Engineer: An exposed tyrosine on one of the target's strands meets three binder side chains at once. The target is a RES domain-containing protein from Flavobacterium, possibly just one domain of it.

Target: MARRIELEVDYDNPDAPGFYTNFDNYGAILYYAYTVNQTLALELYKAMVSEYYYKLETGIPLEGLTDENLNVYLPLSDLPHVIAFIDNQILPSLQLLPLTLDLTNKWKIGNSFDAFLMNQGSFFNHFSIDNIEQKGYTVKYFIASFTQLRDFLEDVRIKNTTYTVSII

Starting minibinder: SKEARLRHLERLIRKTRIRIEQAERGEPTPATSEIYLAMGNGLTLEELKEQLADLIRREEEFIRENFLQ

Folding the sequences together gives this model.
């Protein structure tokens, strides 16, 4: 079973709002975002990684952070930009396509995406583009996933709160 | 520190036990909800039990390597 990645408003409360996925699906989400806009895909990644892991993997000094410090890396003031990326670019691009279309058959930029990920450190040692391509991902899957992610991030923004990103 | 890592593992174990208990009572959390299961991002009860077993093994190994030598 692929390891889990979980975005959660209240880490210790399993009933609290969150966005839940695994490493393979996480990579697929970032890959599709990358195909839409590489610069904004980096901002989306920053919304989906903890400050601890981002700094650990990119070599930025931890300054006392440990794996108990799972607060998201992206500054929350930048959250509206990520939400707008999903609403104005990602979801519209998907809505032009048939829901049952398997997007993995259209993916041809794996080496460039691998390089994009490796620039963020070794965090992604647990998945490869080959695993994503073998699993298959439909337009319907991406619309549902990005909608759930967007709704979670909007809830965080409206409540003016924060969240954690954990790897399980 | 090793103490922080152990506390992190114990928090994960506790949360996973709660998710299992709620799923067994028919009271799923967001991560185990039908919506998340249908889109493939969720956890089934079987997967939660596998996750718990894995977390327990990881904690036992961590304790052995860091606290019992």

What kind of evidence is there?

Analyst: All structures and binding effects are computed, with nothing measured. Each variant is compared with the incumbent, the best design so far, and every swap is in the binder.

Engineer: What is the expected effect of K15R/Y36F/R58K?

Analyst: It is expected to diminish binding. In helix 1, R15 keeps the salt bridges to target E6 and E8 but loses a hydrogen bond to Y11's backbone. In helix 2, F36 lacks the hydroxyl that bonded to target G18's backbone. Binder N41 also loses two hydrogen bonds. These losses may outweigh K58 moving a positive charge away from target R3.

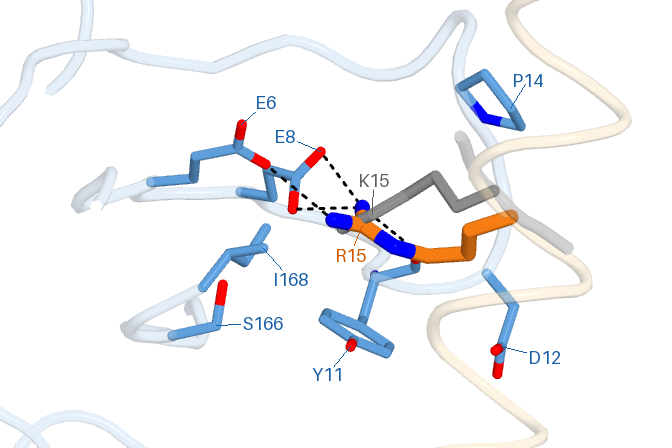
K15R near target E6, E8 and Y11, with the old side chain gray, the new one orange and target residues blue. These views use one predicted model apiece and draw its polar contacts as dashes; the text goes by what most predictions agree on, which may be fewer bonds.

Engineer: True or false: K15Q/R19F/T29Y makes a weaker binder.

Analyst: True, it is predicted to be far weaker, and the model cannot place it reliably. Removing both positive charges facing target E6 and E8 is a plausible cause, though the bulky tyrosine at loop position 29, formerly against target P14, could contribute.

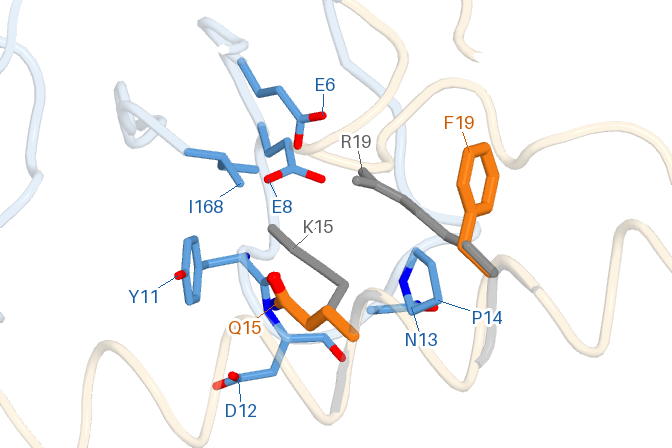
K15Q and R19F laid onto the earlier design's pose, near target E6, E8 and Y11.

Engineer: Does L43I bring stronger binding?

Analyst: Yes, stronger binding is predicted. This loop residue keeps its contact with target R4 and adds M1, while binder G42 gains a backbone hydrogen bond to R4. Branching closer to the backbone may seat the loop better. L43I is carried forward.

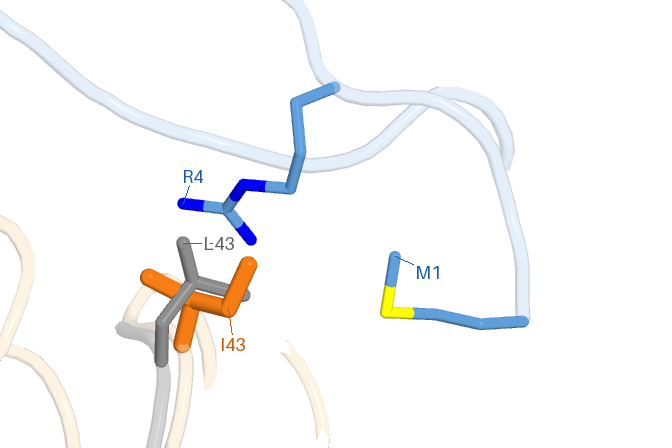
L43I beside target M1 and R4.

Engineer: What should Q22R/M39K do?

Analyst: It is expected to enhance binding. In helix 1, Q22 only grazes target P14 and D15 in the incumbent, whereas R22 forms a salt bridge with D15. In helix 2, K39 still lies against target A144 and Q148 but leaves S145. The new charge pair is the likelier explanation, though neither swap is isolated. Both stay.

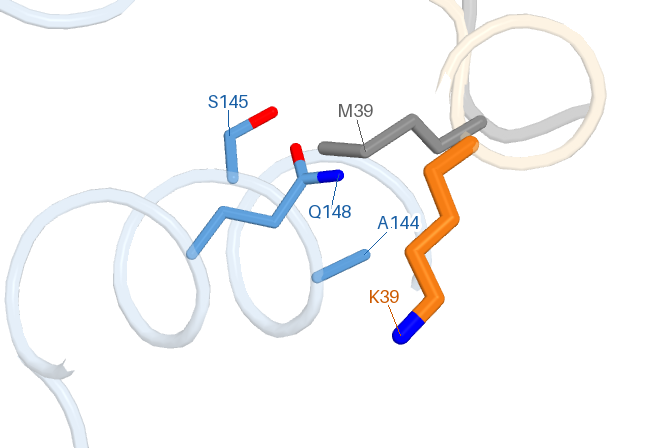
M39K beside target A144, S145 and Q148.

Engineer: True or false: L12V/I18K/L68D weakens binding.

Analyst: False; predicted binding barely shifts. In helix 1, the smaller V12 still reaches target I168, while K18 mostly lets go of target P14. Position 68 has no lasting target contact either way. The incumbent stands.

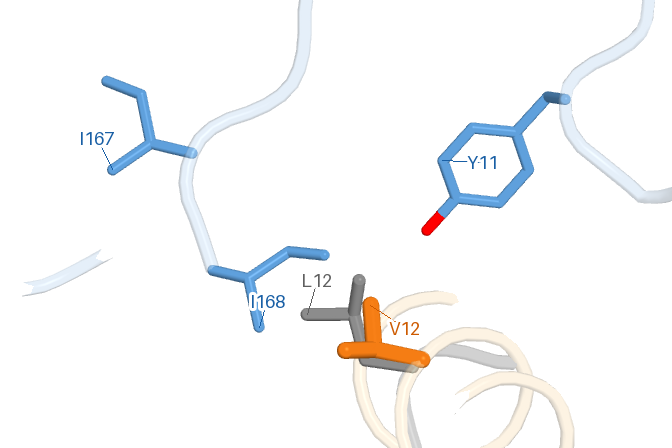
L12V near target Y11 and I168.

Engineer: Does R22K/Y36R/E47M beat the incumbent?

Analyst: No, modelled binding weakens sharply. K22 keeps the bridge to target D15, and M47 in helix 3 still touches target M1. R36 retains contacts with target G18 and Y20 but loses Q148, and binder N41 loses contact with target T21 and Y141. Losing the aromatic ring may unsettle the neighbouring loop.

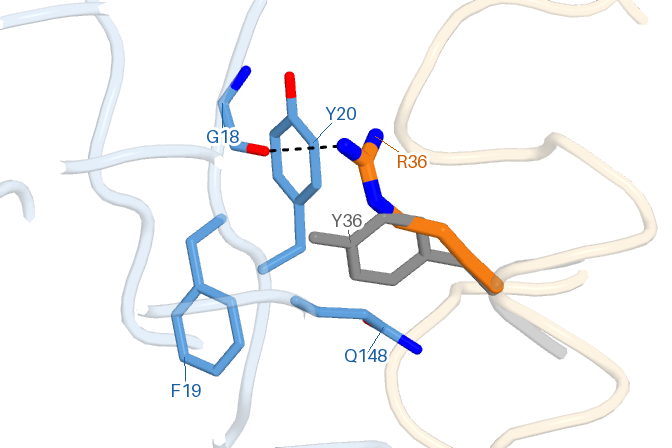
Y36R among target G18, F19, Y20 and Q148.

Engineer: What is expected of K15H?

Analyst: Essentially no effect on predicted binding. Histidine trades both salt bridges for a hydrogen bond to target E8 and stays against Y11, while binder Y36 loses its bond to target G18. Binder R19 may supply enough charge by itself.

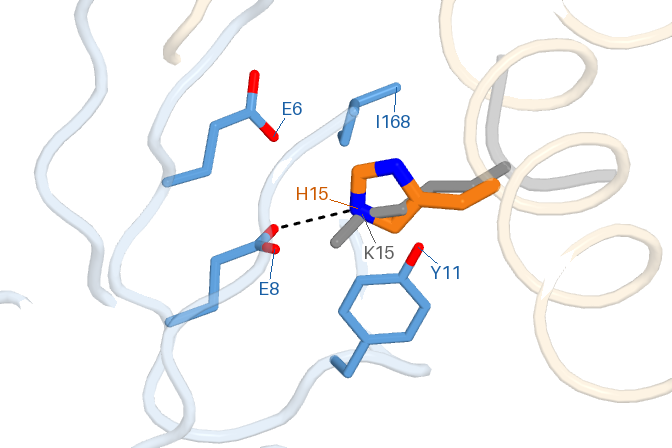
K15H near target E6, E8 and Y11.

Engineer: True or false: L12V/P30R/I35E makes a weaker binder.

Analyst: False, it is predicted to be stronger. In the loop, P30 rests on target D15 and Y20; R30 keeps Y20, adds P17 and donates a hydrogen bond to A16's backbone, which proline cannot do. V12 still meets target I168, and position 35 in helix 2 only brushes target Q148 either way. Binder H8 gains a bond to target D67's backbone, while K15 loses its bond to target Y11. R30 looks the likeliest contributor, but all three advance together.

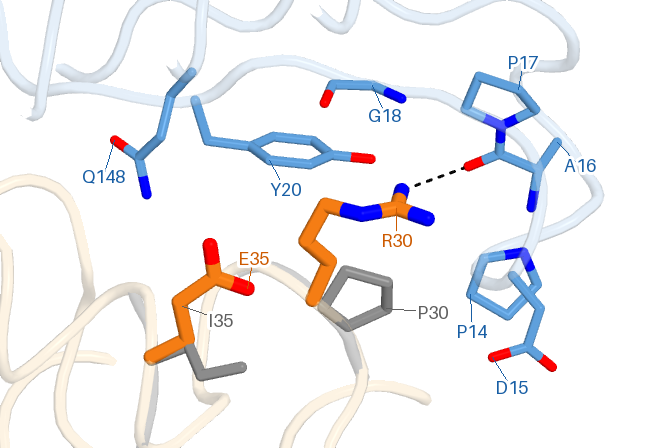
P30R and I35E with target A16, P17, Y20 and Q148.

Engineer: Does K39V strengthen binding?

Analyst: No; predicted binding about matches the incumbent's. Valine adds target Y141 and S145 to the existing A144 and Q148 contacts without benefit, so the lysine's charge seems dispensable.

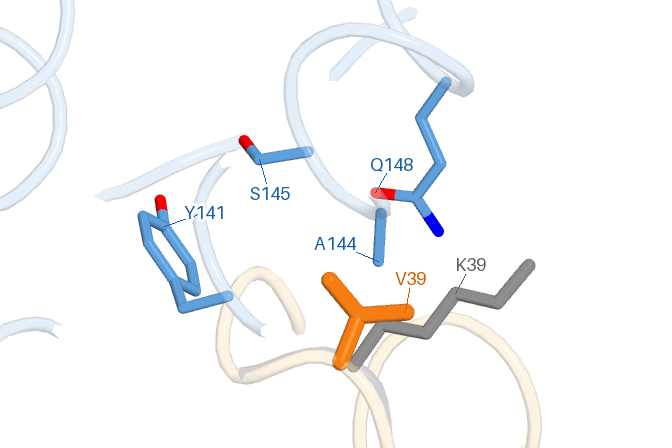
K39V against target Y141, A144, S145 and Q148.

Engineer: What effect should R5W have?

Analyst: Little or none is expected. This helix 1 position gives up a salt bridge to target D67 and lays its ring against target Y52 and L65, while binder H8 loses D67. The hydrophobic gain may offset the polar losses.

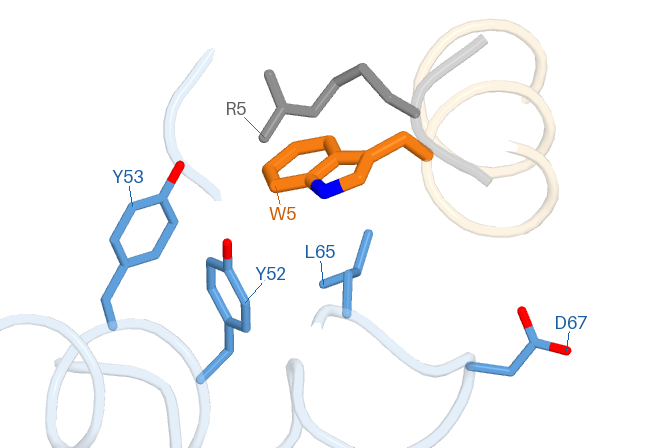
R5W near target Y52, L65 and D67.

Engineer: True or false: R5K/K39W/G42E weakens binding.

Analyst: True, predicted binding is far weaker, with no trustworthy placement on the target. Since position 5 tolerates tryptophan, suspicion falls on the other swaps. W39 may crowd the target helix carrying A144, and E42 may distort the loop where glycine bonds to target R4.

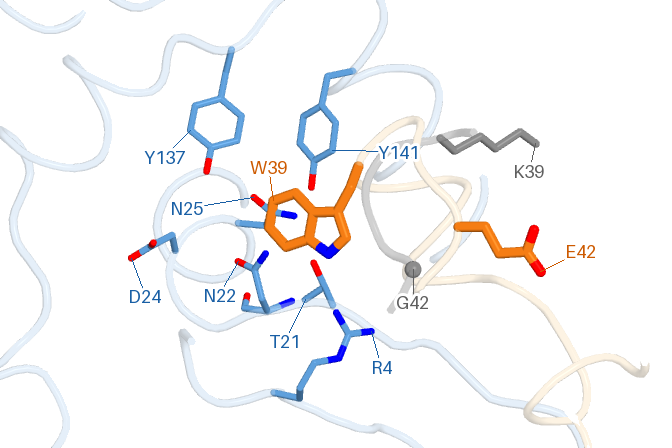
K39W and G42E laid onto the earlier design's pose, near target R4, N25 and Y141.

Engineer: Does R11H improve on the incumbent?

Analyst: No; modelled binding stays about level. In helix 1, histidine still rests against target Y11 but drops the salt bridge to target D12, suggesting that this pair adds little.

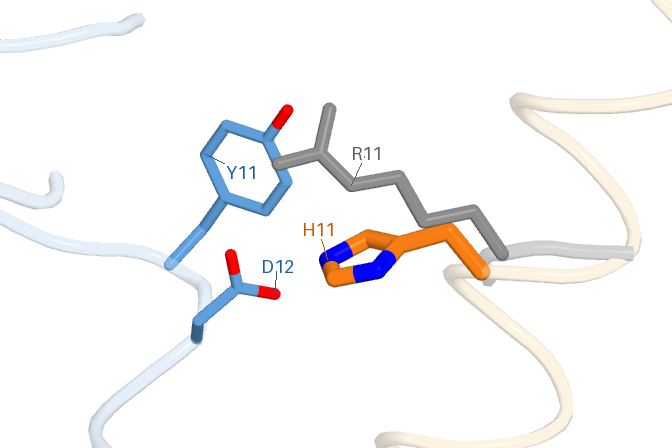
R11H beside target Y11 and D12.

Engineer: What is the expected effect of R19V?

Analyst: No real change in binding is expected. Valine loses the bridges to target E6 and E8 and makes no lasting contact. Binder K15 still serves both glutamates, so the two basic residues may back each other up.

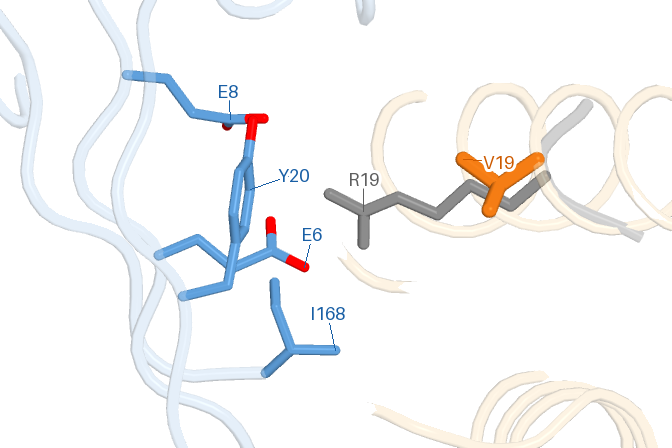
R19V near target E6 and E8.

Engineer: True or false: E35K/Q51M makes a weaker binder.

Analyst: True, much weaker in the prediction. K35, like E35, hardly reaches target Q148. In helix 3, M51 keeps target M1 and I168 and adds R4, while binder I43 loses M1 and H8 loses target D67. Methionine might displace I43, or the charge reversal might matter, but the contacts do not explain so large a drop.

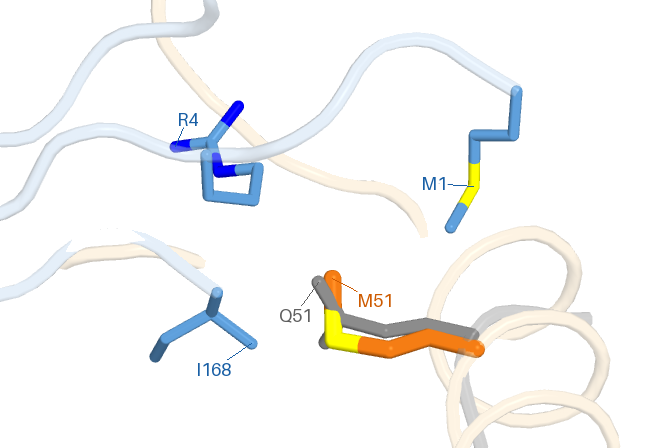
Q51M among target M1, R4 and I168.

Engineer: Does G40K bring stronger binding?

Analyst: No, predicted binding weakens, although K40 keeps the backbone hydrogen bond to target N25 and adds contact with Y141. Glycine allows backbone angles that lysine resists, so loop strain is a possible reason.

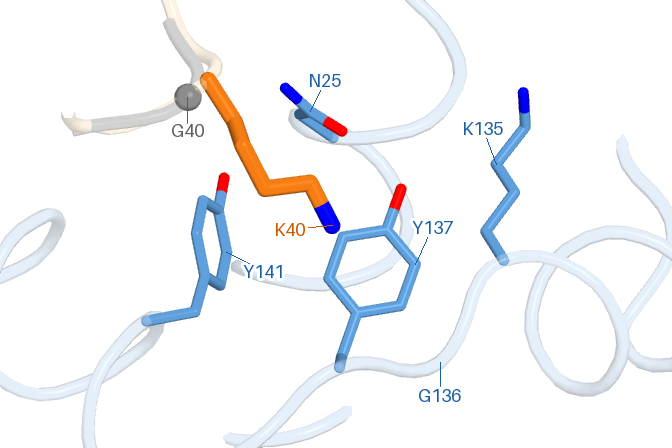
G40K near target N25 and Y141.

Engineer: What should R22E/R30K do?

Analyst: It is expected to diminish binding. E22 loses the salt bridge and puts a negative charge near target D15. K30 keeps target A16 and Y20 but loses P17, and binder Y36 slips off target F19. Either swap could be responsible.

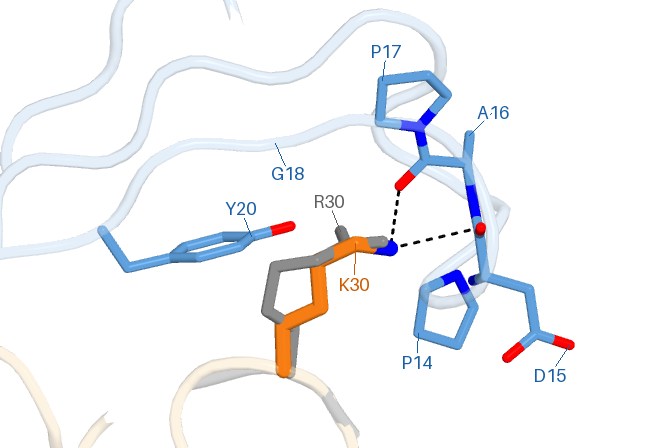
R30K beside target A16, P17 and Y20.

Engineer: Which design comes out best overall?

Analyst: The one carrying L12V/Q22R/P30R/I35E/M39K/L43I. It is predicted to bind far better than the start, with a confidently modelled interface.

Final design: SKEARLRHLERVIRKTRIRIERAERGEPTRATSEEYLAKGNGITLEELKEQLADLIRREEEFIRENFLQ

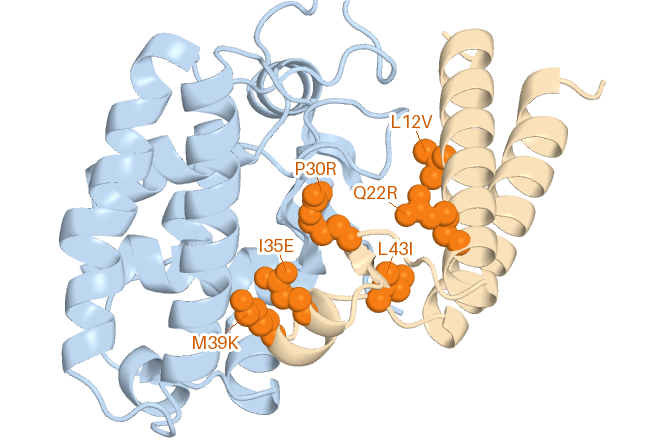
The whole final complex, with the target pale blue, the binder pale orange and side chains that differ from the start as orange spheres.

Engineer: What does this target want from a binder?

Analyst: The predictions favor keeping the binder loop at 40 to 43: glycines at 40 and 42, bonding through their backbones to target N25 and R4, and isoleucine at 43 against target M1 and R4. Between them, N41 hydrogen-bonds to target R4, T21, N25, Y141, S145 and Q148. It looks central, though no variant swaps it.

They also favor tyrosine at 36 against target F19 and Y20, arginine at 30 along target A16 and P17, and a positive charge at 22 for target D15, although that evidence comes from combined swaps. At least one basic residue at 15 or 19 should face target E6 and E8. Binder positions 5, 11 and 39 allow some variety, and valine suffices at 12.

They disfavor lysine at 40 and, less certainly, a side chain at 42, tryptophan at 39, an acid at 22, replacing Y36, and pairing K35 with M51. Extra contacts alone do not reliably improve predicted binding.